Engineer: Which surface does this antibody Fv cover on its target, peptide methionine sulfoxide reductase MsrB from Teredinibacter turnerae?

Target: MSDHNLKDDDYWRSKLTDEEFRICREKGTEMPFSGKYVDTTEAGTYLCRCCNTPLFKSLAKFDAGCGWPSFFEPLEKGVITEEMDTSLGMVRTEIMCEACGCHLGHVFTDGPQPTGLRYCVNSASIQFEEEKNQS

Starting design: VH: EVQLVQSGAEVKKPGSSVKVSCKASGYSFSKFAFSWVRQAPGQGLEWMGVIYIKYRSINYAQKFQGRVTITADESTSTAYMELSSLRSEDTAVYYCARFSPTGDDRRMYWGQGTLVTVSS VL: NFMLTQPHSVSESPGKTVTISCTRSSGSIRSDYVQWYQQRPGSAPTTVIYEFKKRASGVPDRFSGSIDSSSNSASLTISGLKTEDEADYYCQSDEAYLMIMVFGGGTKLTVL

The two are predicted to dock like this:
Amino acid sequence: MSDHNLKDDDYWRSKLTDEEFRICREKGTEMPFSGKYVDTTEAGTYLCRCCNTPLFKSLAKFDAGCGWPSFFEPLEKGVITEEMDTSLGMVRTEIMCEACGCHLGHVFTDGPQPTGLRYCVNSASIQFEEEKNQS
Amino acid sequence: EVQLVQSGAEVKKPGSSVKVSCKASGYSFSKFAFSWVRQAPGQGLEWMGVIYIKYRSINYAQKFQGRVTITADESTSTAYMELSSLRSEDTAVYYCARFSPTGDDRRMYWGQGTLVTVSS
Amino acid sequence: NFMLTQPHSVSESPGKTVTISCTRSSGSIRSDYVQWYQQRPGSAPTTVIYEFKKRASGVPDRFSGSIDSSSNSASLTISGLKTEDEADYYCQSDEAYLMIMVFGGGTKLTVL
């Protein structure tokens, strides 16, 4: 359990834009094709927008054609938690940052090898940290 | 400003098809998405489908799946909706509506509408 | 998929205030933005409110939008009613994941 799970809505409202708060803390969904990471393929790491926990690496990112950034696996075990979501009259699996509870989106079983999984993530829930060449 | 100009009214027989055009003025056509929405006489608005131009991504309302085809021609900045196997209950005003998925202004802008009358 | 339910009609006197409700059948009203359109007879719809409560350019500030999580609804409120406000009003939202657009059934506003 991370200390970030102890913070209240006032804390997150002070840190996040209104749109980020709606998505990250109120489980909203951004419009398809609207997010800044839909088309990105640069090398790097995608961090939780709320708490900066590394969640996905660029090598796991793939083009699902679905309108949101998609990953076939998390960066490591335990950084993502899952919950059943029946809110739209269908069963989906919600995904969240384990450290702070940030809503990320949903995971589906129609993804590519090696995992067969598609982590469908709102751009507003993540922040890209580009890999730098070090000499 | 954004202007959407639709093709003129059409009278069609049952079993035929109709293709309605929606020409967008200005530049940046590829940045837009277009929804098609119809309204039968005295009825509400009924969504038919959407196309996201840049990504060539299309989705149709389940009711129209198999009868509707939405396309676009970037060279003429024109979106199209074709409805096949027409029936009298397809008599309606057909609207195109444009929005931008990116940026801060996601308002829908509507064309003037195209009346399609299906009668024998 | 979800439905948006509006009253079929509402009426009120000039100068008064009317509120038109838009209730979402499943999932949270907060999940997807709600827009409001005005349609006068013989005309195309026009946007009056978008993204829950933002007024479109040129729309008077007597038009306002709101949401209420407890009733799972959005509302369009028109204060200082004028006869020119007489129109049909539609709420609209999205099921963003499926790229589905959902319209309410529409509300006829009569200004008596």

Analyst: It covers a helix bearing Glu19, Arg22 and Glu26, the following loop through Asp39, and a patch around Trp68. Target residues have no prefix; H: and L: mark the binder's heavy and light chains, each numbered sequentially. All structures and outcomes here are computed, not measured.

Engineer: How do tyrosine in place of L:Ser26, isoleucine in place of L:Ala96 and leucine in place of L:Tyr97 alter recognition?

Analyst: Predicted recognition worsens greatly. Originally, CDR-L3's L:Tyr97 rests against Trp68 and Phe108 and hydrogen-bonds to Arg118, while L:Ala96 meets Thr29. The variant has no reliable pose to explain the loss.

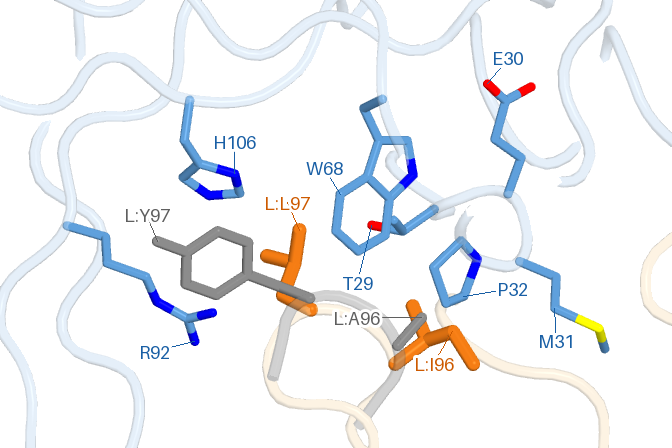
Leucine in place of L:Tyr97 and isoleucine in place of L:Ala96 near Thr29 and Trp68, with old side chains gray, new orange and target residues blue. In every panel, a dashed line is a polar contact in that particular model; the description keeps to bonds found in a majority of the models.

Engineer: Where does phenylalanine in place of H:Tyr52 stand against the working design, our best so far?

Analyst: Level, as modelled. Either CDR-H2 ring covers Pro32 and Phe33, suggesting the hydroxyl is dispensable.

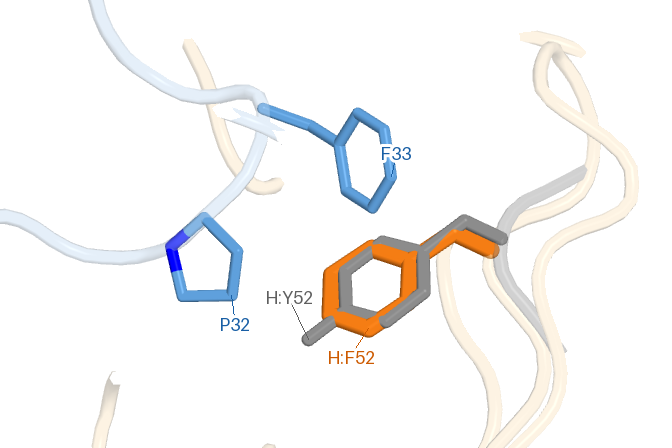
Phenylalanine in place of H:Tyr52, beside Pro32 and Phe33.

Engineer: Characterise alanine in place of H:Ser57, lysine in place of H:Arg106 and tyrosine in place of L:Asp32.

Analyst: Neutral for predicted binding. H:Ala57 still touches Phe33 and L:Tyr32 reaches Met31, but L:Ala96 leaves Thr29, perhaps an even trade.

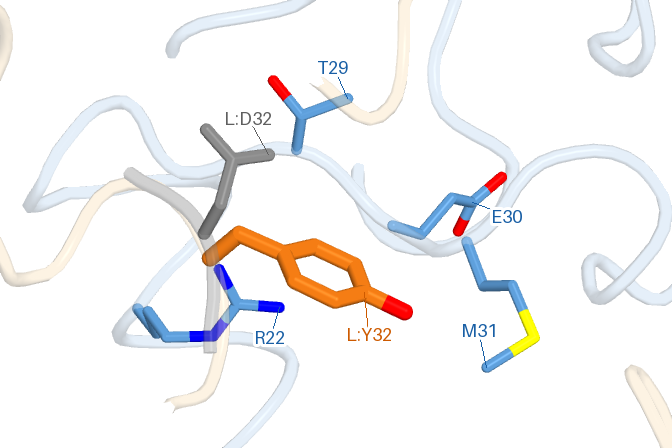
Tyrosine in place of L:Asp32, near Thr29 and Met31.

Engineer: Will asparagine in place of L:Ser31, phenylalanine in place of L:Glu95 and tyrosine in place of L:Leu98 weaken binding?

Analyst: Yes, weaker binding is expected. The original residues hydrogen-bond through backbone to Arg22 and Thr29, touch Leu88 and touch Met90, respectively. Larger replacements might crowd these sites, but their placement is uncertain.

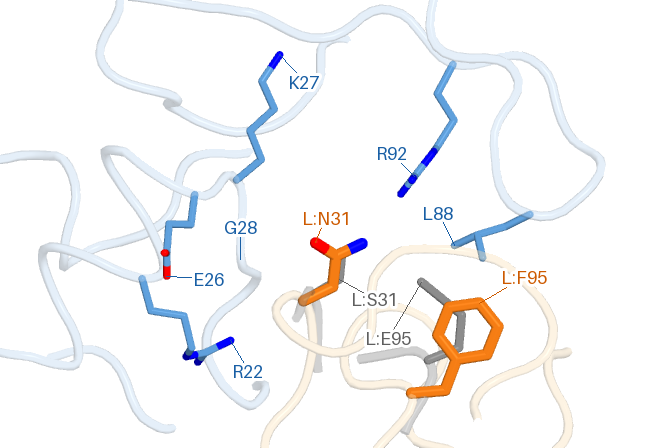
Asparagine in place of L:Ser31 and phenylalanine in place of L:Glu95, with Arg22 and Leu88.

Engineer: How do tyrosine in place of H:Thr102 and aspartate in place of L:Tyr97 alter recognition?

Analyst: Computed recognition deteriorates sharply, with no trustworthy pose. Bulk where H:Thr102 meets Ser34, or a short carboxylate near Trp68, could be responsible.

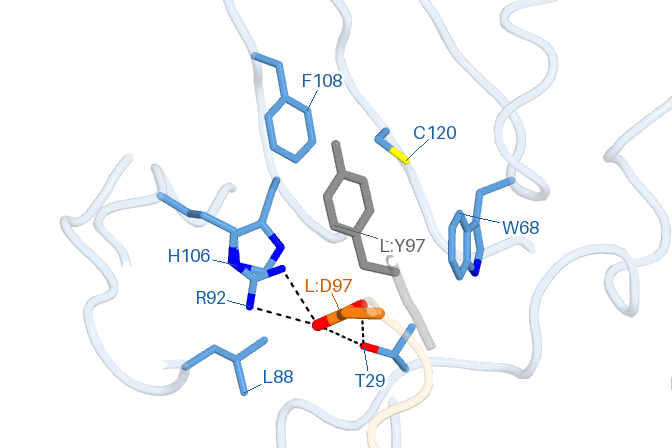
Aspartate in place of L:Tyr97, with Trp68 and Phe108.

Engineer: Where does a trial with valine in place of H:Tyr52, asparagine in place of H:Pro101 and methionine in place of L:Ala96 stand?

Analyst: Far behind, by prediction. Two rings that lie against Phe33 disappear, and losing proline may loosen CDR-H3, though no dependable structure shows this.

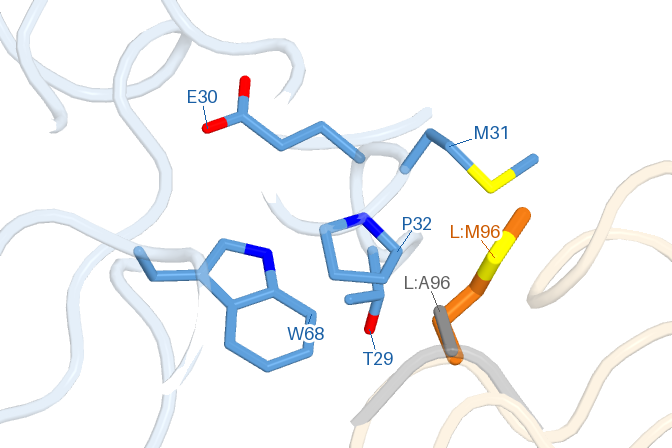
Methionine in place of L:Ala96, with Thr29 and Pro32.

Engineer: Characterise glutamate in place of L:Tyr97.

Analyst: Neutral: expected binding is about the same. Glutamate gives up Phe108 and Arg118 but keeps Trp68, hydrogen-bonds to Thr29 and forms a salt bridge with Arg92. Those bonds may compensate for the ring, so negative charge itself appears tolerable here.

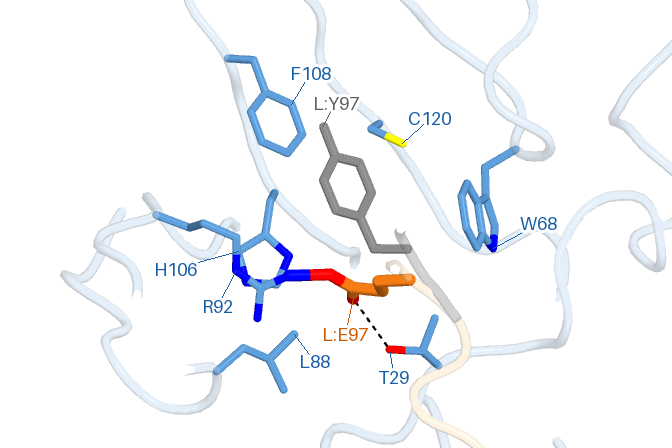
Glutamate in place of L:Tyr97, among Thr29, Trp68 and Arg92.

Engineer: Will phenylalanine in place of L:Tyr97, lysine in place of L:Leu98 and isoleucine in place of L:Met99 weaken binding?

Analyst: No, predicted binding improves, and this replaces the start as the working design. L:Phe97 leaves Phe108 and Arg118 to nestle among Thr29, Trp68, Gly105, His106, Cys120 and Asn122, while L:Ala96's backbone gains a hydrogen bond to Arg92. L:Lys98 and L:Ile99 retain Met90 and Pro32, respectively. Shedding the hydroxyl may let the ring settle more snugly, but that mutation is not isolated.

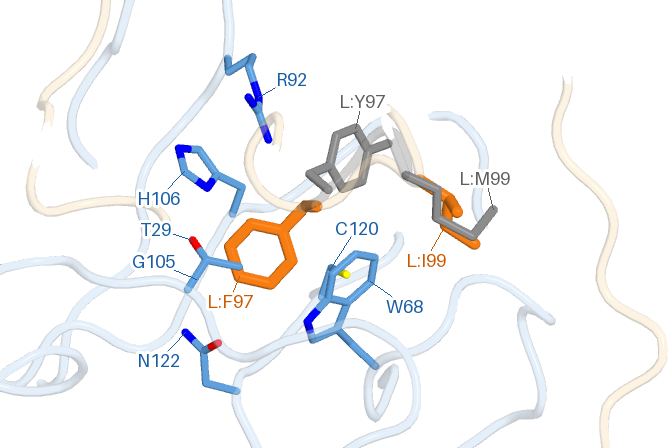
Phenylalanine in place of L:Tyr97 and isoleucine in place of L:Met99, with Trp68, His106 and Cys120.

Engineer: How do histidine in place of L:Asp32 and tyrosine in place of L:Lys98 alter recognition?

Analyst: Modelled recognition worsens. L:His32 meets Thr29 as L:Ala96 loses it, and L:Tyr98 trades Met90 for Leu88. H:Pro101 also leaves Phe33, so the new packing may cost established contacts.

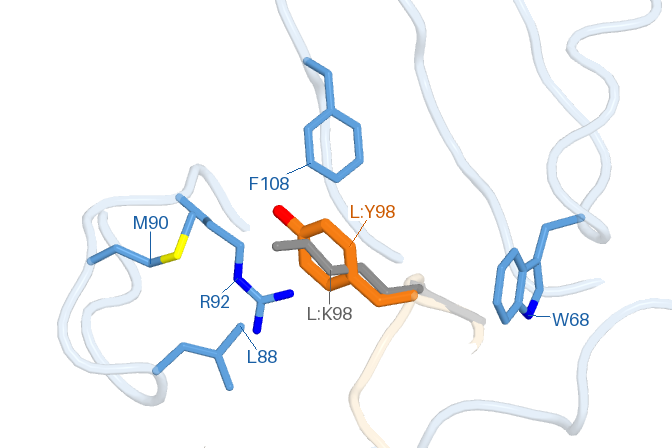
Tyrosine in place of L:Lys98, near Leu88 and Met90.

Engineer: Where does phenylalanine in place of H:Tyr52 with alanine in place of H:Ser57 stand?

Analyst: Level with the working design, as computed. Both still contact Phe33, apparently without needing their hydroxyls.

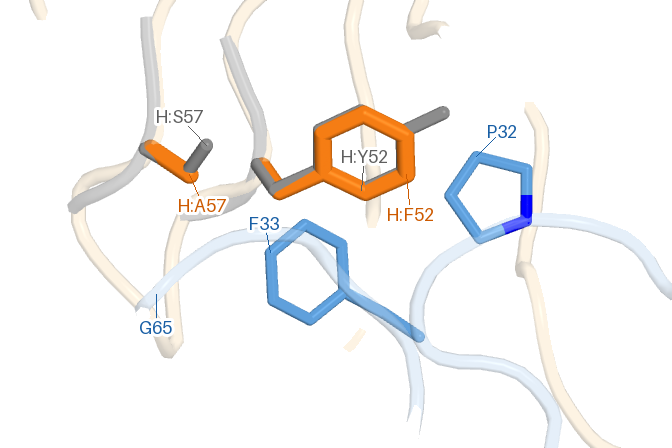
Phenylalanine in place of H:Tyr52 and alanine in place of H:Ser57, beside Pro32 and Phe33.

Engineer: Characterise isoleucine in place of L:Arg30.

Analyst: Slightly favourable for predicted binding, and carried forward. This CDR-L1 position loses its salt bridge to Glu26 but still lies against that residue, and now against Arg22 too. Removing a positive charge beside Arg22 may help.

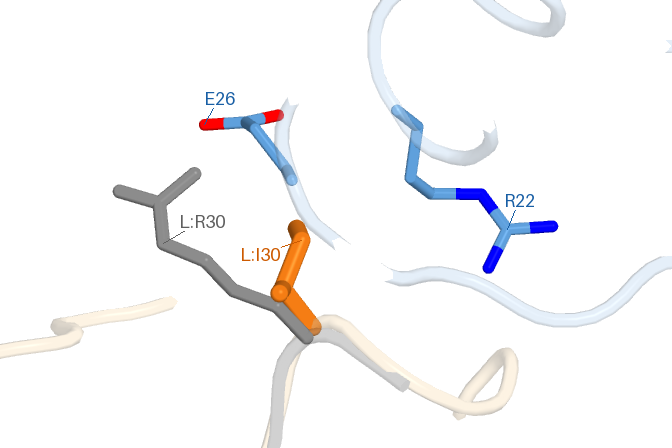
Isoleucine in place of L:Arg30, beside Arg22 and Glu26.

Engineer: Will valine in place of H:Tyr55, glutamine in place of L:Ile30 and serine in place of L:Tyr33 weaken binding?

Analyst: Yes, severely, by prediction. Beforehand, H:Tyr55 covers Phe33, Val38 and Asp39, while L:Tyr33 hydrogen-bonds to Glu19 and, like L:Ile30, touches Arg22. Smaller residues probably cannot replace those rings, although the new pose is unreliable.

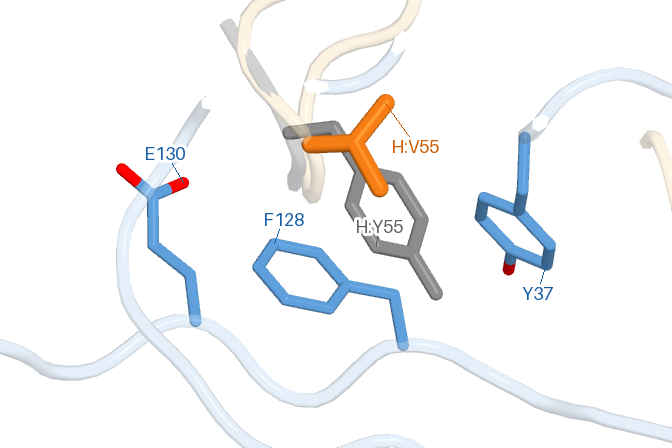
Valine in place of H:Tyr55, with the old binder overlaid on the new pose and target Tyr37, Phe128 and Glu130 drawn.

Engineer: How do leucine in place of H:Phe99, glutamine in place of L:Tyr33 and threonine in place of L:Phe97 alter recognition?

Analyst: Expected recognition worsens. The binder shifts: H:Leu99 loses Met31, L:Gln33 keeps Glu19 but loses Arg22, and L:Thr97 only grazes the Trp68 patch. Lost aromatic packing is a plausible cause, as is L:Glu51 approaching the like-charged Glu19.

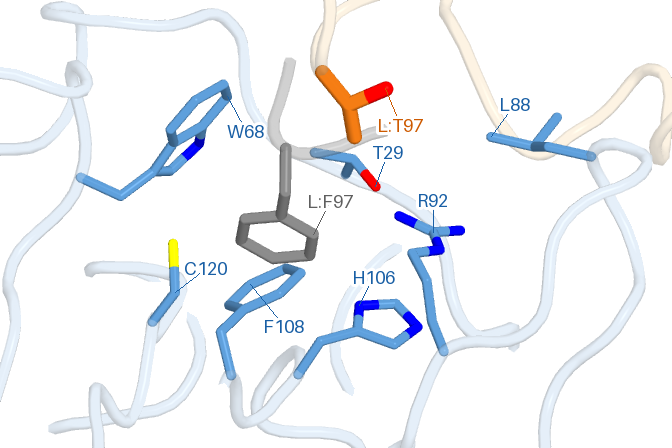
Threonine in place of L:Phe97, with Trp68, Leu88 and Arg92.

Engineer: Where does glutamate in place of L:Phe52 with threonine in place of L:Ala96 stand?

Analyst: Far behind, as modelled. CDR-L2 loses the ring lying on Arg22, and a branched residue replaces the small one beside Thr29. Without a credible pose, the cause stays unresolved.

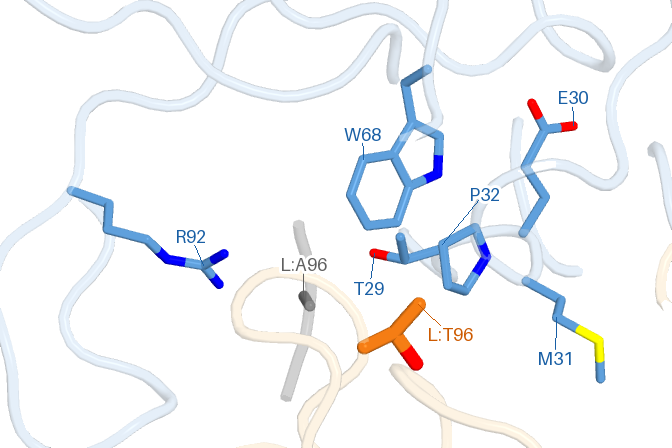
Threonine in place of L:Ala96, with Thr29 and Arg92.

Engineer: Characterise tyrosine in place of both L:Ser31 and L:Asp94.

Analyst: Favourable: predicted binding improves, and both join the working design. L:Tyr31 preserves the backbone hydrogen bonds to Arg22 and Thr29 and adds packing against Lys27. L:Tyr94 brushes Met31, whereas aspartate has no steady contact, and L:Tyr33 now reaches Met31 too. Broader coverage of the loop may explain the pair's gain.

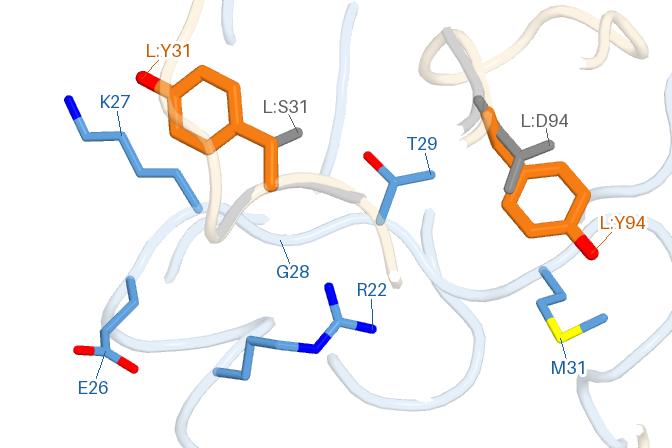
Tyrosine in place of L:Ser31 and L:Asp94, with Lys27, Thr29 and Met31.

Engineer: Will lysine in place of H:Arg106, glycine in place of L:Ile30 and serine in place of L:Tyr31 weaken binding?

Analyst: Yes, slightly, as computed. Packing on Met31, Arg22, Glu26 and Lys27 thins or disappears. L:Ser31 keeps the backbone bonds, perhaps limiting the damage.

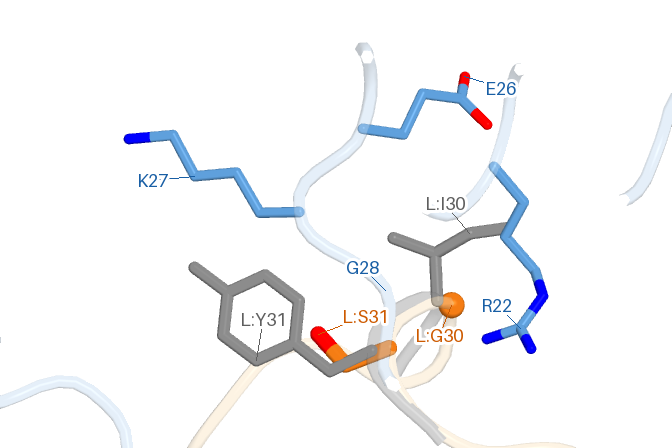
Serine in place of L:Tyr31 and glycine in place of L:Ile30, with Arg22, Glu26 and Lys27.

Engineer: How does arginine in place of L:Ile30 alter recognition?

Analyst: Predicted recognition is essentially unchanged, so isoleucine stays. The Glu26 salt bridge returns as packing on Arg22 goes, suggesting isoleucine's earlier advantage is marginal or depends on its neighbours.

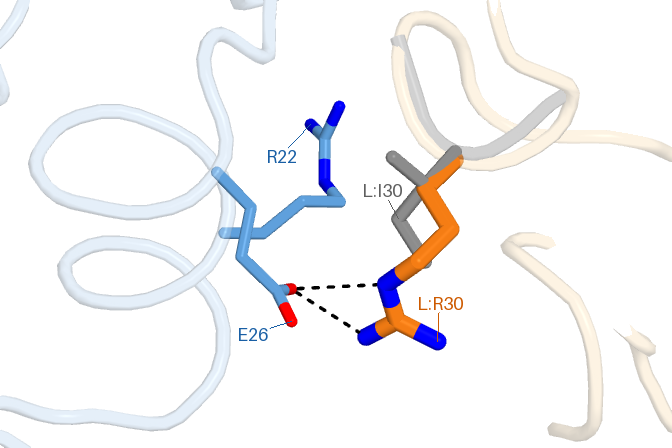
Arginine in place of L:Ile30, beside Arg22 and Glu26.

Engineer: Which design is best overall?

Analyst: The one carrying L:Ile30, L:Tyr31, L:Tyr94, L:Phe97, L:Lys98 and L:Ile99, with the heavy chain unchanged. It is predicted to bind far better than the start, with a confidently modelled interface.

Its sequence: VH: EVQLVQSGAEVKKPGSSVKVSCKASGYSFSKFAFSWVRQAPGQGLEWMGVIYIKYRSINYAQKFQGRVTITADESTSTAYMELSSLRSEDTAVYYCARFSPTGDDRRMYWGQGTLVTVSS VL: NFMLTQPHSVSESPGKTVTISCTRSSGSIIYDYVQWYQQRPGSAPTTVIYEFKKRASGVPDRFSGSIDSSSNSASLTISGLKTEDEADYYCQSYEAFKIIMVFGGGTKLTVL

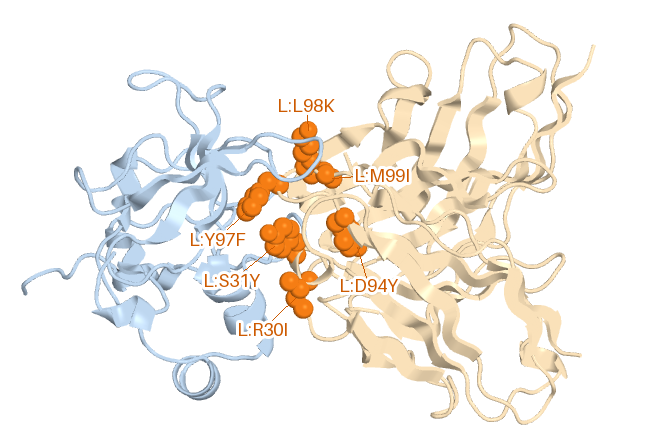
The final complex, target pale blue and binder pale orange, with side chains differing from the start as orange spheres.

Engineer: What does this target want from a binder?

Analyst: The predictions favour phenylalanine at L:97 in the site lined by Trp68, His106 and Cys120, alongside L:Lys98, L:Ile99 and a small L:Ala96. They favour L:Tyr31, paired with L:Tyr94, covering Lys27 while its backbone holds Arg22 and Thr29. Elsewhere they favour rings: L:Tyr33 and L:Phe52 on Arg22, H:Phe99 on Met31, and H:Tyr55, H:Pro101 and either tyrosine or phenylalanine at H:52 around Phe33. L:30 accepts isoleucine or arginine, and H:57 serine or alanine.

They generally disfavour swapping those rings for smaller or polar side chains, enlarging L:Ala96, or putting tyrosine at L:98. These cautions come from combined mutations, and glutamate's neutral showing at L:97 suggests a polar residue can serve when it finds partners.